Mutating a nanobody against a Rhodotorula CENP-V/GFA domain protein

The starting design was a nanobody of 117 residues, modelled against a CENP-V/GFA domain-containing protein from Rhodotorula. Every structure and binding effect described here was predicted by computation, and none was measured.

Target sequence: MATGKCNCGAISVTLKNGLPESSILCHCMSCRASSGSLFTVNLAVNKADLVIDGEQHLREYADKNTDSGSTLLRRFCGTCGSPIVSVVEGNDETQFLKGALFGKGIPKPAAEIFSRNFESWESARDGVHVAEAMPSH

Starting nanobody: QVQLVESGGGLVQAGDSLRLSCAASGRTSDTFAMGWFRQAPGKERERVASINLFDLKIDYADSVKGRFTISRDNAKRTLYLQMNTLKPEDTAVYYCAATDLRGTEYWGQGTQVTVSS

Co-folded model of the target and the binder:
């Protein structure tokens, strides 16, 4: 079991089965804007594994600025602004929980996506699969 | 870590419809893509349809566009392939596949589809 919280503590998140084996770094421009960083750290988890306490504090932004045309529902704390979780409209079984809500021990990324948005002084982490945009099959 | 079990194959007449199912189990949260592939006798395996589970983008092979539809029941973790207006050329073993973020591919055992004229 692993627990994280937003900056003000009004929202806490619990993963019943602990942290996943790997994370995803997303460098898309919306992730940059929503996080105030050059990327977000995402934990792809099943809805059944995620417990959110303090849901009444959540606010949601329906982000339509996506390569696929799908809407990404970005949920964040209405008090402190911390990004909490994102969900693709039409598939809420997968929850993209923000890894920065947890203490040290966040799993190493398996992939960095939207690498086309790297700044000239950025490079991928060693051993990480890199995709210019959303990974494809 | 991911197990895929196909069902729904069989023998049908040209023009008939058939629906394949693929039940996924195990650790599925890291699976970013699922799809259907087929292999006819004497041919290489080819992609039929795929869905990216992270952005819901769907792709079809040209030979099945307008006839086949991929879909997923997320709660049941089940992938479907609805095959309408079947042709003898659709005869093949159909495989369900999934790809995780590390690039690991998982394959089912396959289900035979035979379309007689």
């Amino acid at each position: 079991m692993a627990t994280g919280k937003c900056n003000c503590g009004a929202i806490s998140v619990t993963l019943k089965n602990g942290l996943p084996e790997s994370s995803i770094l997303c460098h898309c421009m919306s992730c940059r804007a929503s996080s105030g960083s050059l990327f977000t750290v995402n934990l792809a988890v099943n809805k059944a594994d995620l417990v959110i306490d303090g849901e009444q504090h959540l606010r949601e932004y329906a982000d339509k600025n996506t390569d696929s045309g799908s809407t990404l529902l970005r949920r964040f704390c209405g008090t402190c602004g911390s990004p909490i979780v994102s969900v693709v409209e039409g598939n809420d079984e997968t929850q993209f929980l923000k890894g920065a809500l947890f203490g040290k021990g966040i799993p190493k990324p398996a992939a960095e996506i939207f690498s086309r948005n790297f700044e000239s002084w950025e490079s991928a982490r060693d051993g990480v699969h890199v995709a210019e945009a959303m990974p494809s099959h | 870590q991911v197990q895929l079990v196909e069902s729904g194959g069989g023998l049908v007449q040209a023009g008939d419809s058939l629906r394949l199912s693929c039940a996924a189990s195990g650790r599925t949260s890291d699976t970013f893509a699922m799809g259907w592939f087929r292999q006819a006798p004497g041919k290489e395996r080819e992609r039929v349809a795929s869905i990216n589970l992270f952005d819901l983008k769907i792709d079809y092979a040209d030979s099945v566009k307008g006839r086949f539809t991929i879909s997923r029941d997320n709660a049941k973790r089940t992938l479907y392939l609805q095959m309408n207006t079947l042709k003898p050329e659709d005869t093949a073993v159909y495989y369900c596949a999934a790809t995780d973020l590390r690039g690991t591919e998982y394959w089912g055992q396959g289900t035979q589809v035979t379309v007689s004229s």

Numbering runs sequentially along each chain and follows no antibody scheme. In CDR1, S29 reached the target strand bearing A44 and V45, while F32 and A33 lay against the target's tail, P135 to H137. In CDR2, N52 hydrogen-bonded to that tail, F54 rested on target I24 and F96, and D55 met target S68 and S70. In CDR3, L101 also touched I24, and R102 formed a salt bridge with target E21. Each step mutated the template, meaning the best design so far. Mutated positions always belong to the nanobody.

1. The mutation was L to V at position 101, where leucine had rested on target I24. Predicted affinity rose, and this design became the template. Valine kept the I24 contact, while nanobody F54 gained target M134 and nanobody R27 paired with target E21. The shorter hydrophobic side chain may have let its neighbours settle closer.

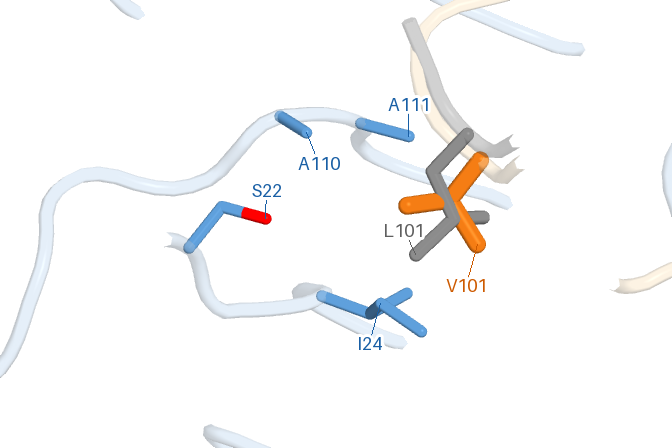
L to V at position 101 near target S22, I24, A110 and A111, with the old side chain gray, the new one orange and target residues blue. These views use one predicted model apiece and draw its polar contacts as dashes; a bond that most other predictions lack is treated as absent in the text.

2. N to W at position 52 was paired with L to H at position 56. N52 had hydrogen-bonded to the backbone of target P135, and L56 had lain against target V88 and G90. The pair ranked far worse and was dropped. The nanobody adopted a different pose, with W52 on target F114, A133 and M134, and H56 by target K64 and N65. The original CDR2 site probably could not accommodate one or both rings.

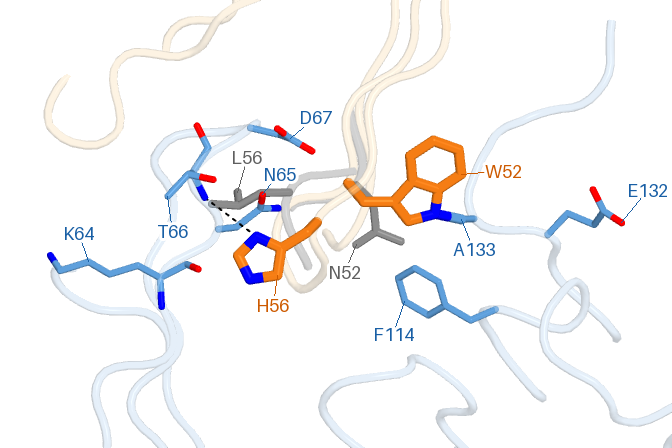
N to W at position 52 and L to H at position 56 near target K64, N65, F114 and A133, with the old binder laid onto the new pose.

3. Next came R to D at position 102, whose arginine lay against target A110 in this template. The mutation was computed to be strongly unfavorable and was not kept. The pose changed, and aspartate only grazed target E21, S22 and A110. A short, negative side chain plausibly suited the neighbourhood of acidic E21 poorly.

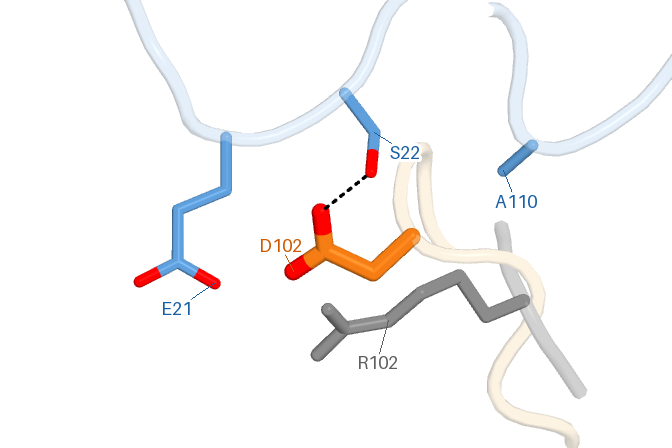
R to D at position 102 beside target E21, S22 and A110.

4. This step combined N to A at position 52 with L to G at position 53. The old residues had hydrogen-bonded to target P135 and N91, respectively. Predicted affinity fell sharply, so the template stayed. A52 touched target A133, G53 had no lasting contact, and the shifted pose pulled nanobody S29 off target A44 and V45. Losing the asparagine amide, adding a flexible glycine, or both may have loosened CDR2.

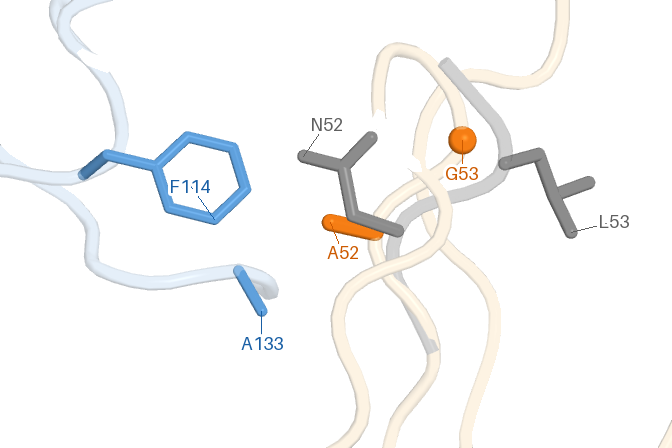
N to A at position 52 and L to G at position 53 near target F114 and A133, with the old binder laid onto the new pose.

5. S to T at position 29 accompanied V to L at position 101. S29 had hydrogen-bonded to the backbone of target A44 and touched V45, while V101 had contacted target I24. The design was inferior by the score and was set aside. T29 lay against target A44, V45 and N46 without the hydrogen bond, and L101 touched I24 and A110. The missing bond may have mattered, but leucine had already trailed valine in step 1.

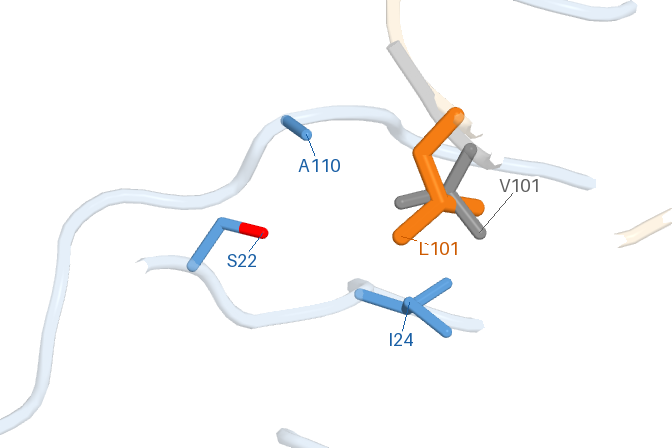
V to L at position 101 near target S22, I24 and A110.

6. The mutations were T to V at position 31 and A to W at position 33. T31 had no persistent target contact, and A33 touched target H137. Predicted affinity was higher, and both entered the template. V31 stayed clear of the target, W33 lay against H137, and nanobody T99 also reached that histidine. An indole offers more packing surface than a methyl group, a plausible explanation, although neither mutation was tested alone.

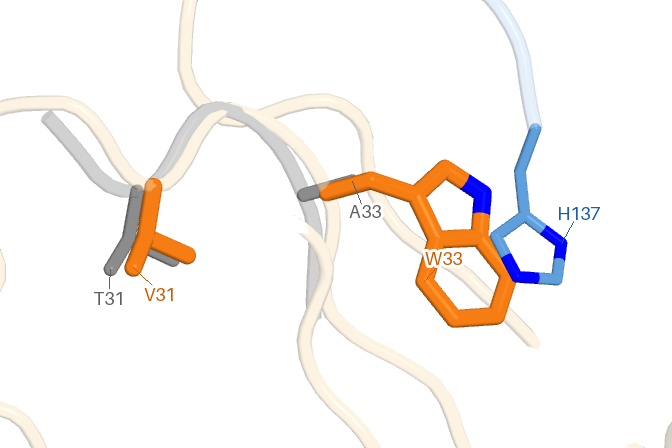
A to W at position 33 and T to V at position 31, with target H137.

7. V to M at position 101 came with R to H at position 102. Valine had touched target I24, while arginine had hydrogen-bonded to target S22 and rested on A110. This variant ranked worse and was discarded. M101 added target P135, and H102 kept both of arginine's contacts, so the contacts did not explain the drop. Extra length at 101 or reduced positive charge at 102 might have contributed.

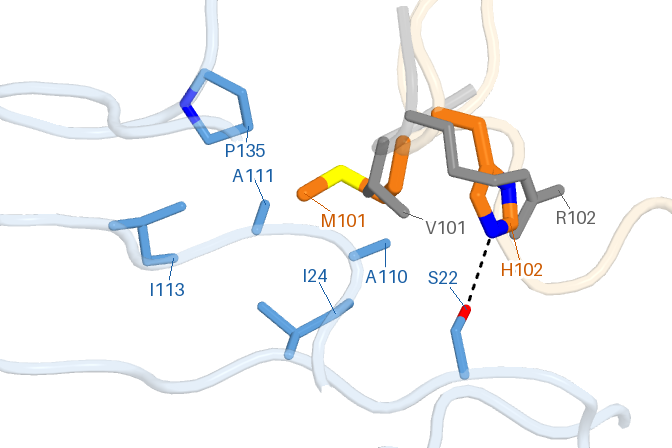
V to M at position 101 and R to H at position 102 near target S22, I24, A110 and P135.

8. R to S at position 27 was joined by G to K at position 103. R27 had by now only brushed target E21, and G103 had no regular partner. The pair was computed to be favorable and was carried forward. S27 made no steady contact, but K103 lay along target H129 and hydrogen-bonded to the backbone of S136. The backbone of nanobody R102 also bonded to H129. Lysine's reach probably helped secure the target's tail, though removing R27 may also have counted.

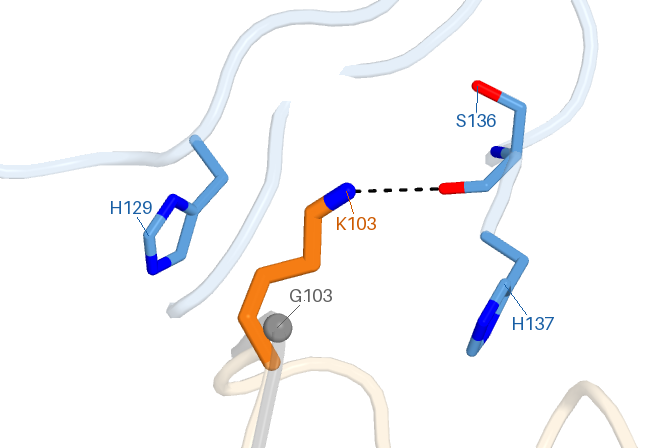
G to K at position 103 beside target H129, S136 and H137.

9. This step made S to Y at position 29 and F to L at position 54. S29 had engaged target A44, V45 and N46, and F54 had covered target I24, F96 and M134. Predicted affinity was lower, leaving the template unchanged. In a shifted pose, Y29 moved to target E21, S22 and K108 to A110. L54 lost F96, and CDR2 gave up hydrogen bonds to target N91 and S68. Tyrosine was probably too large for serine's site, and leucine may have filled the hydrophobic patch less well.

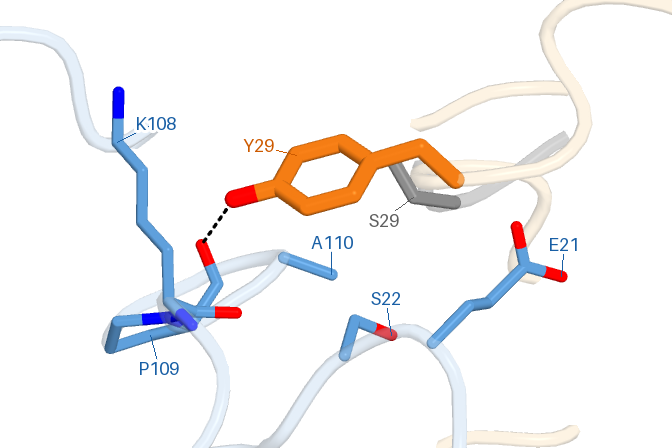
S to Y at position 29 near target E21, S22, K108, P109 and A110, with the old binder laid onto the new pose.

10. D to G at position 100 was combined with R to D at position 102. D100 had no stable target contact, whereas R102 now formed a salt bridge with target E21 and hydrogen bonds to S22 and H129. The result was far inferior by the score and was rejected. G100 remained without a partner, D102 merely skimmed H129, and nanobody S29 left its site as the pose shifted. Charge reversal near E21 was the likely main cause.

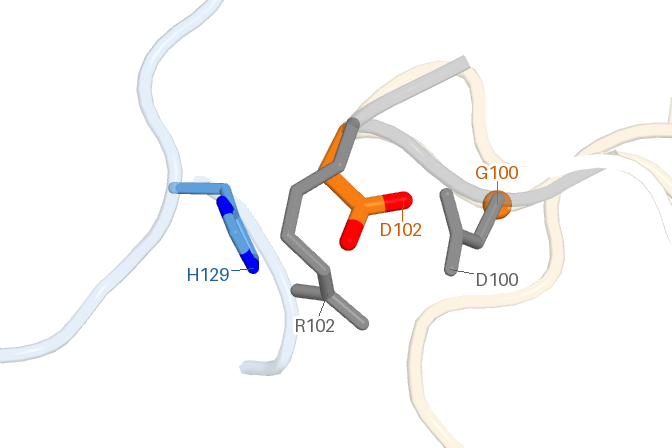
R to D at position 102 and D to G at position 100 near target H129, with the old binder laid onto the new pose.

11. D to G at position 100 was then made alone, replacing a residue with no steady hold on the target. Predicted affinity fell, and aspartate was retained. Glycine made no lasting contact either, yet nanobody R102 lost its hydrogen bonds to target S22 and H129. This suggested that D100 helped shape CDR3 for its neighbours.

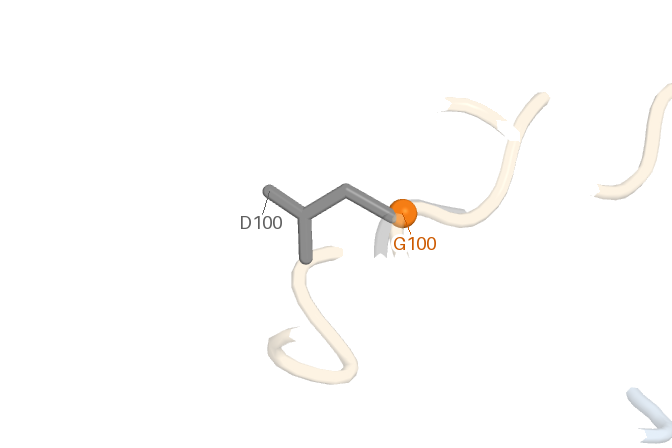
D to G at position 100, with no target residue close enough to be drawn.

12. N to H at position 52 went with R to D at position 102. N52 had bonded to target P135, and R102 to target E21, S22 and H129. The design ranked far worse, and neither mutation was adopted. H52 preserved the P135 bond and touched target M134, but D102 scarcely reached H129 and the pose moved. The resemblance to step 10 pointed to aspartate, leaving histidine's own effect uncertain.

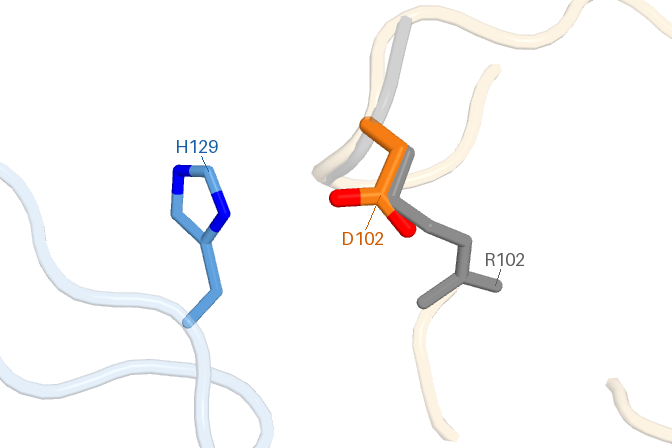
R to D at position 102 near target H129, with the old binder laid onto the new pose.

13. R to D at position 102 was tried with E to Q at position 105. Arginine had held target E21, S22 and H129, and E105 had only grazed target H137. Predicted affinity was much lower, so the template stood. Q105 hydrogen-bonded to H137, but arginine's bonds vanished and nanobody S29 was displaced. Any benefit from glutamine was apparently too small to compensate.

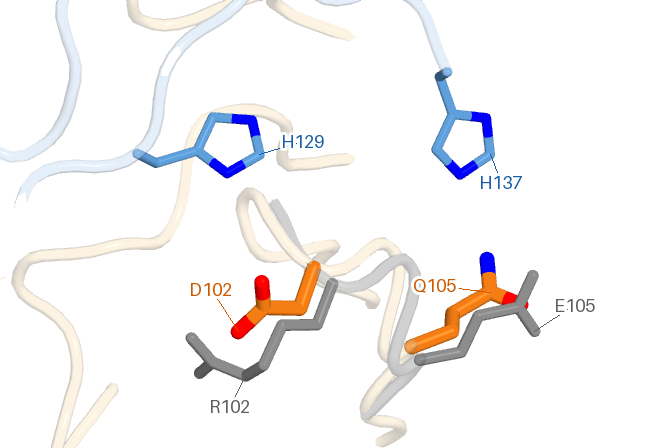
R to D at position 102 and E to Q at position 105 near target H129 and H137, with the old binder laid onto the new pose.

14. S to G at position 29 was paired with V to W at position 101. Serine had sat on target A44 to N46, and valine on target I24. The combination was computed to be highly unfavorable and was abandoned. G29 made backbone hydrogen bonds to target N46 and T94 instead. W101 spread over target I24, F96 and P135, while nanobody F54 lost I24. Tryptophan may have crowded F54, though the loss of serine's hydroxyl could share the blame.

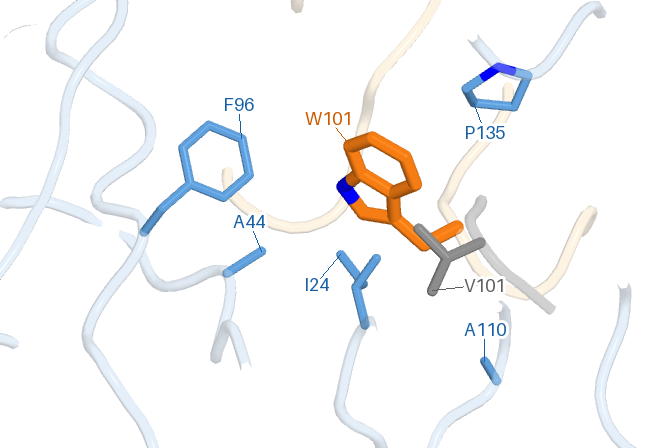
V to W at position 101 among target I24, A44, F96, A110 and P135.

15. R to D at position 102 was made by itself, replacing the partner of target E21, S22 and H129. Predicted affinity dropped steeply, and arginine stayed. D102 hardly met H129, and the pose shifted, taking nanobody S29 away from target A44 to N46. This mutation alone thus reproduced the pattern of steps 10, 12 and 13, suggesting that arginine helped orient the whole nanobody.

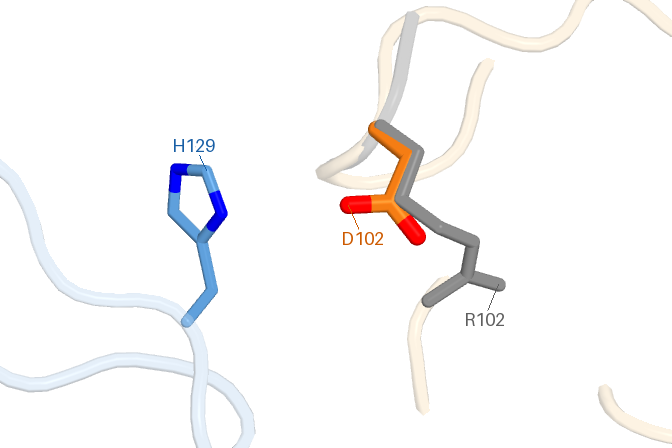
R to D at position 102 near target H129, with the old binder laid onto the new pose.

The best design overall came from step 8. It carried S27, V31, W33, V101 and K103, ranked far better than the start, and had a confidently predicted interface.

Final nanobody: QVQLVESGGGLVQAGDSLRLSCAASGSTSDVFWMGWFRQAPGKERERVASINLFDLKIDYADSVKGRFTISRDNAKRTLYLQMNTLKPEDTAVYYCAATDVRKTEYWGQGTQVTVSS

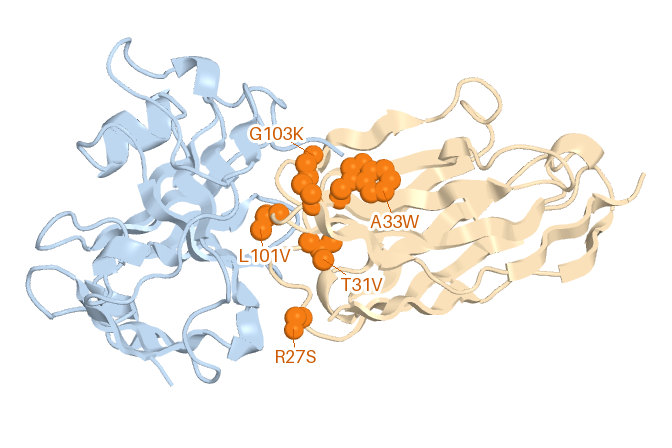
The whole final complex, with the target pale blue, the binder pale orange and the side chains that differ from the start as orange spheres.

For this target, the predictions favored a long, positive arginine at nanobody position 102 facing target E21 and S22, and a compact valine at 101 sharing target I24 with aromatic F54. Along the target's tail, they favored designs with tryptophan at 33 against H137 and lysine at 103 reaching H129 and S136, although each arrived with a second mutation. They also supported keeping small, polar S29 and N52 for hydrogen bonds to the target backbone, and D100 as probable support for CDR3. They disfavored aspartate at 102 most consistently, along with larger side chains at 101, glycine at 100, and the paired mutations that disturbed position 29 or CDR2.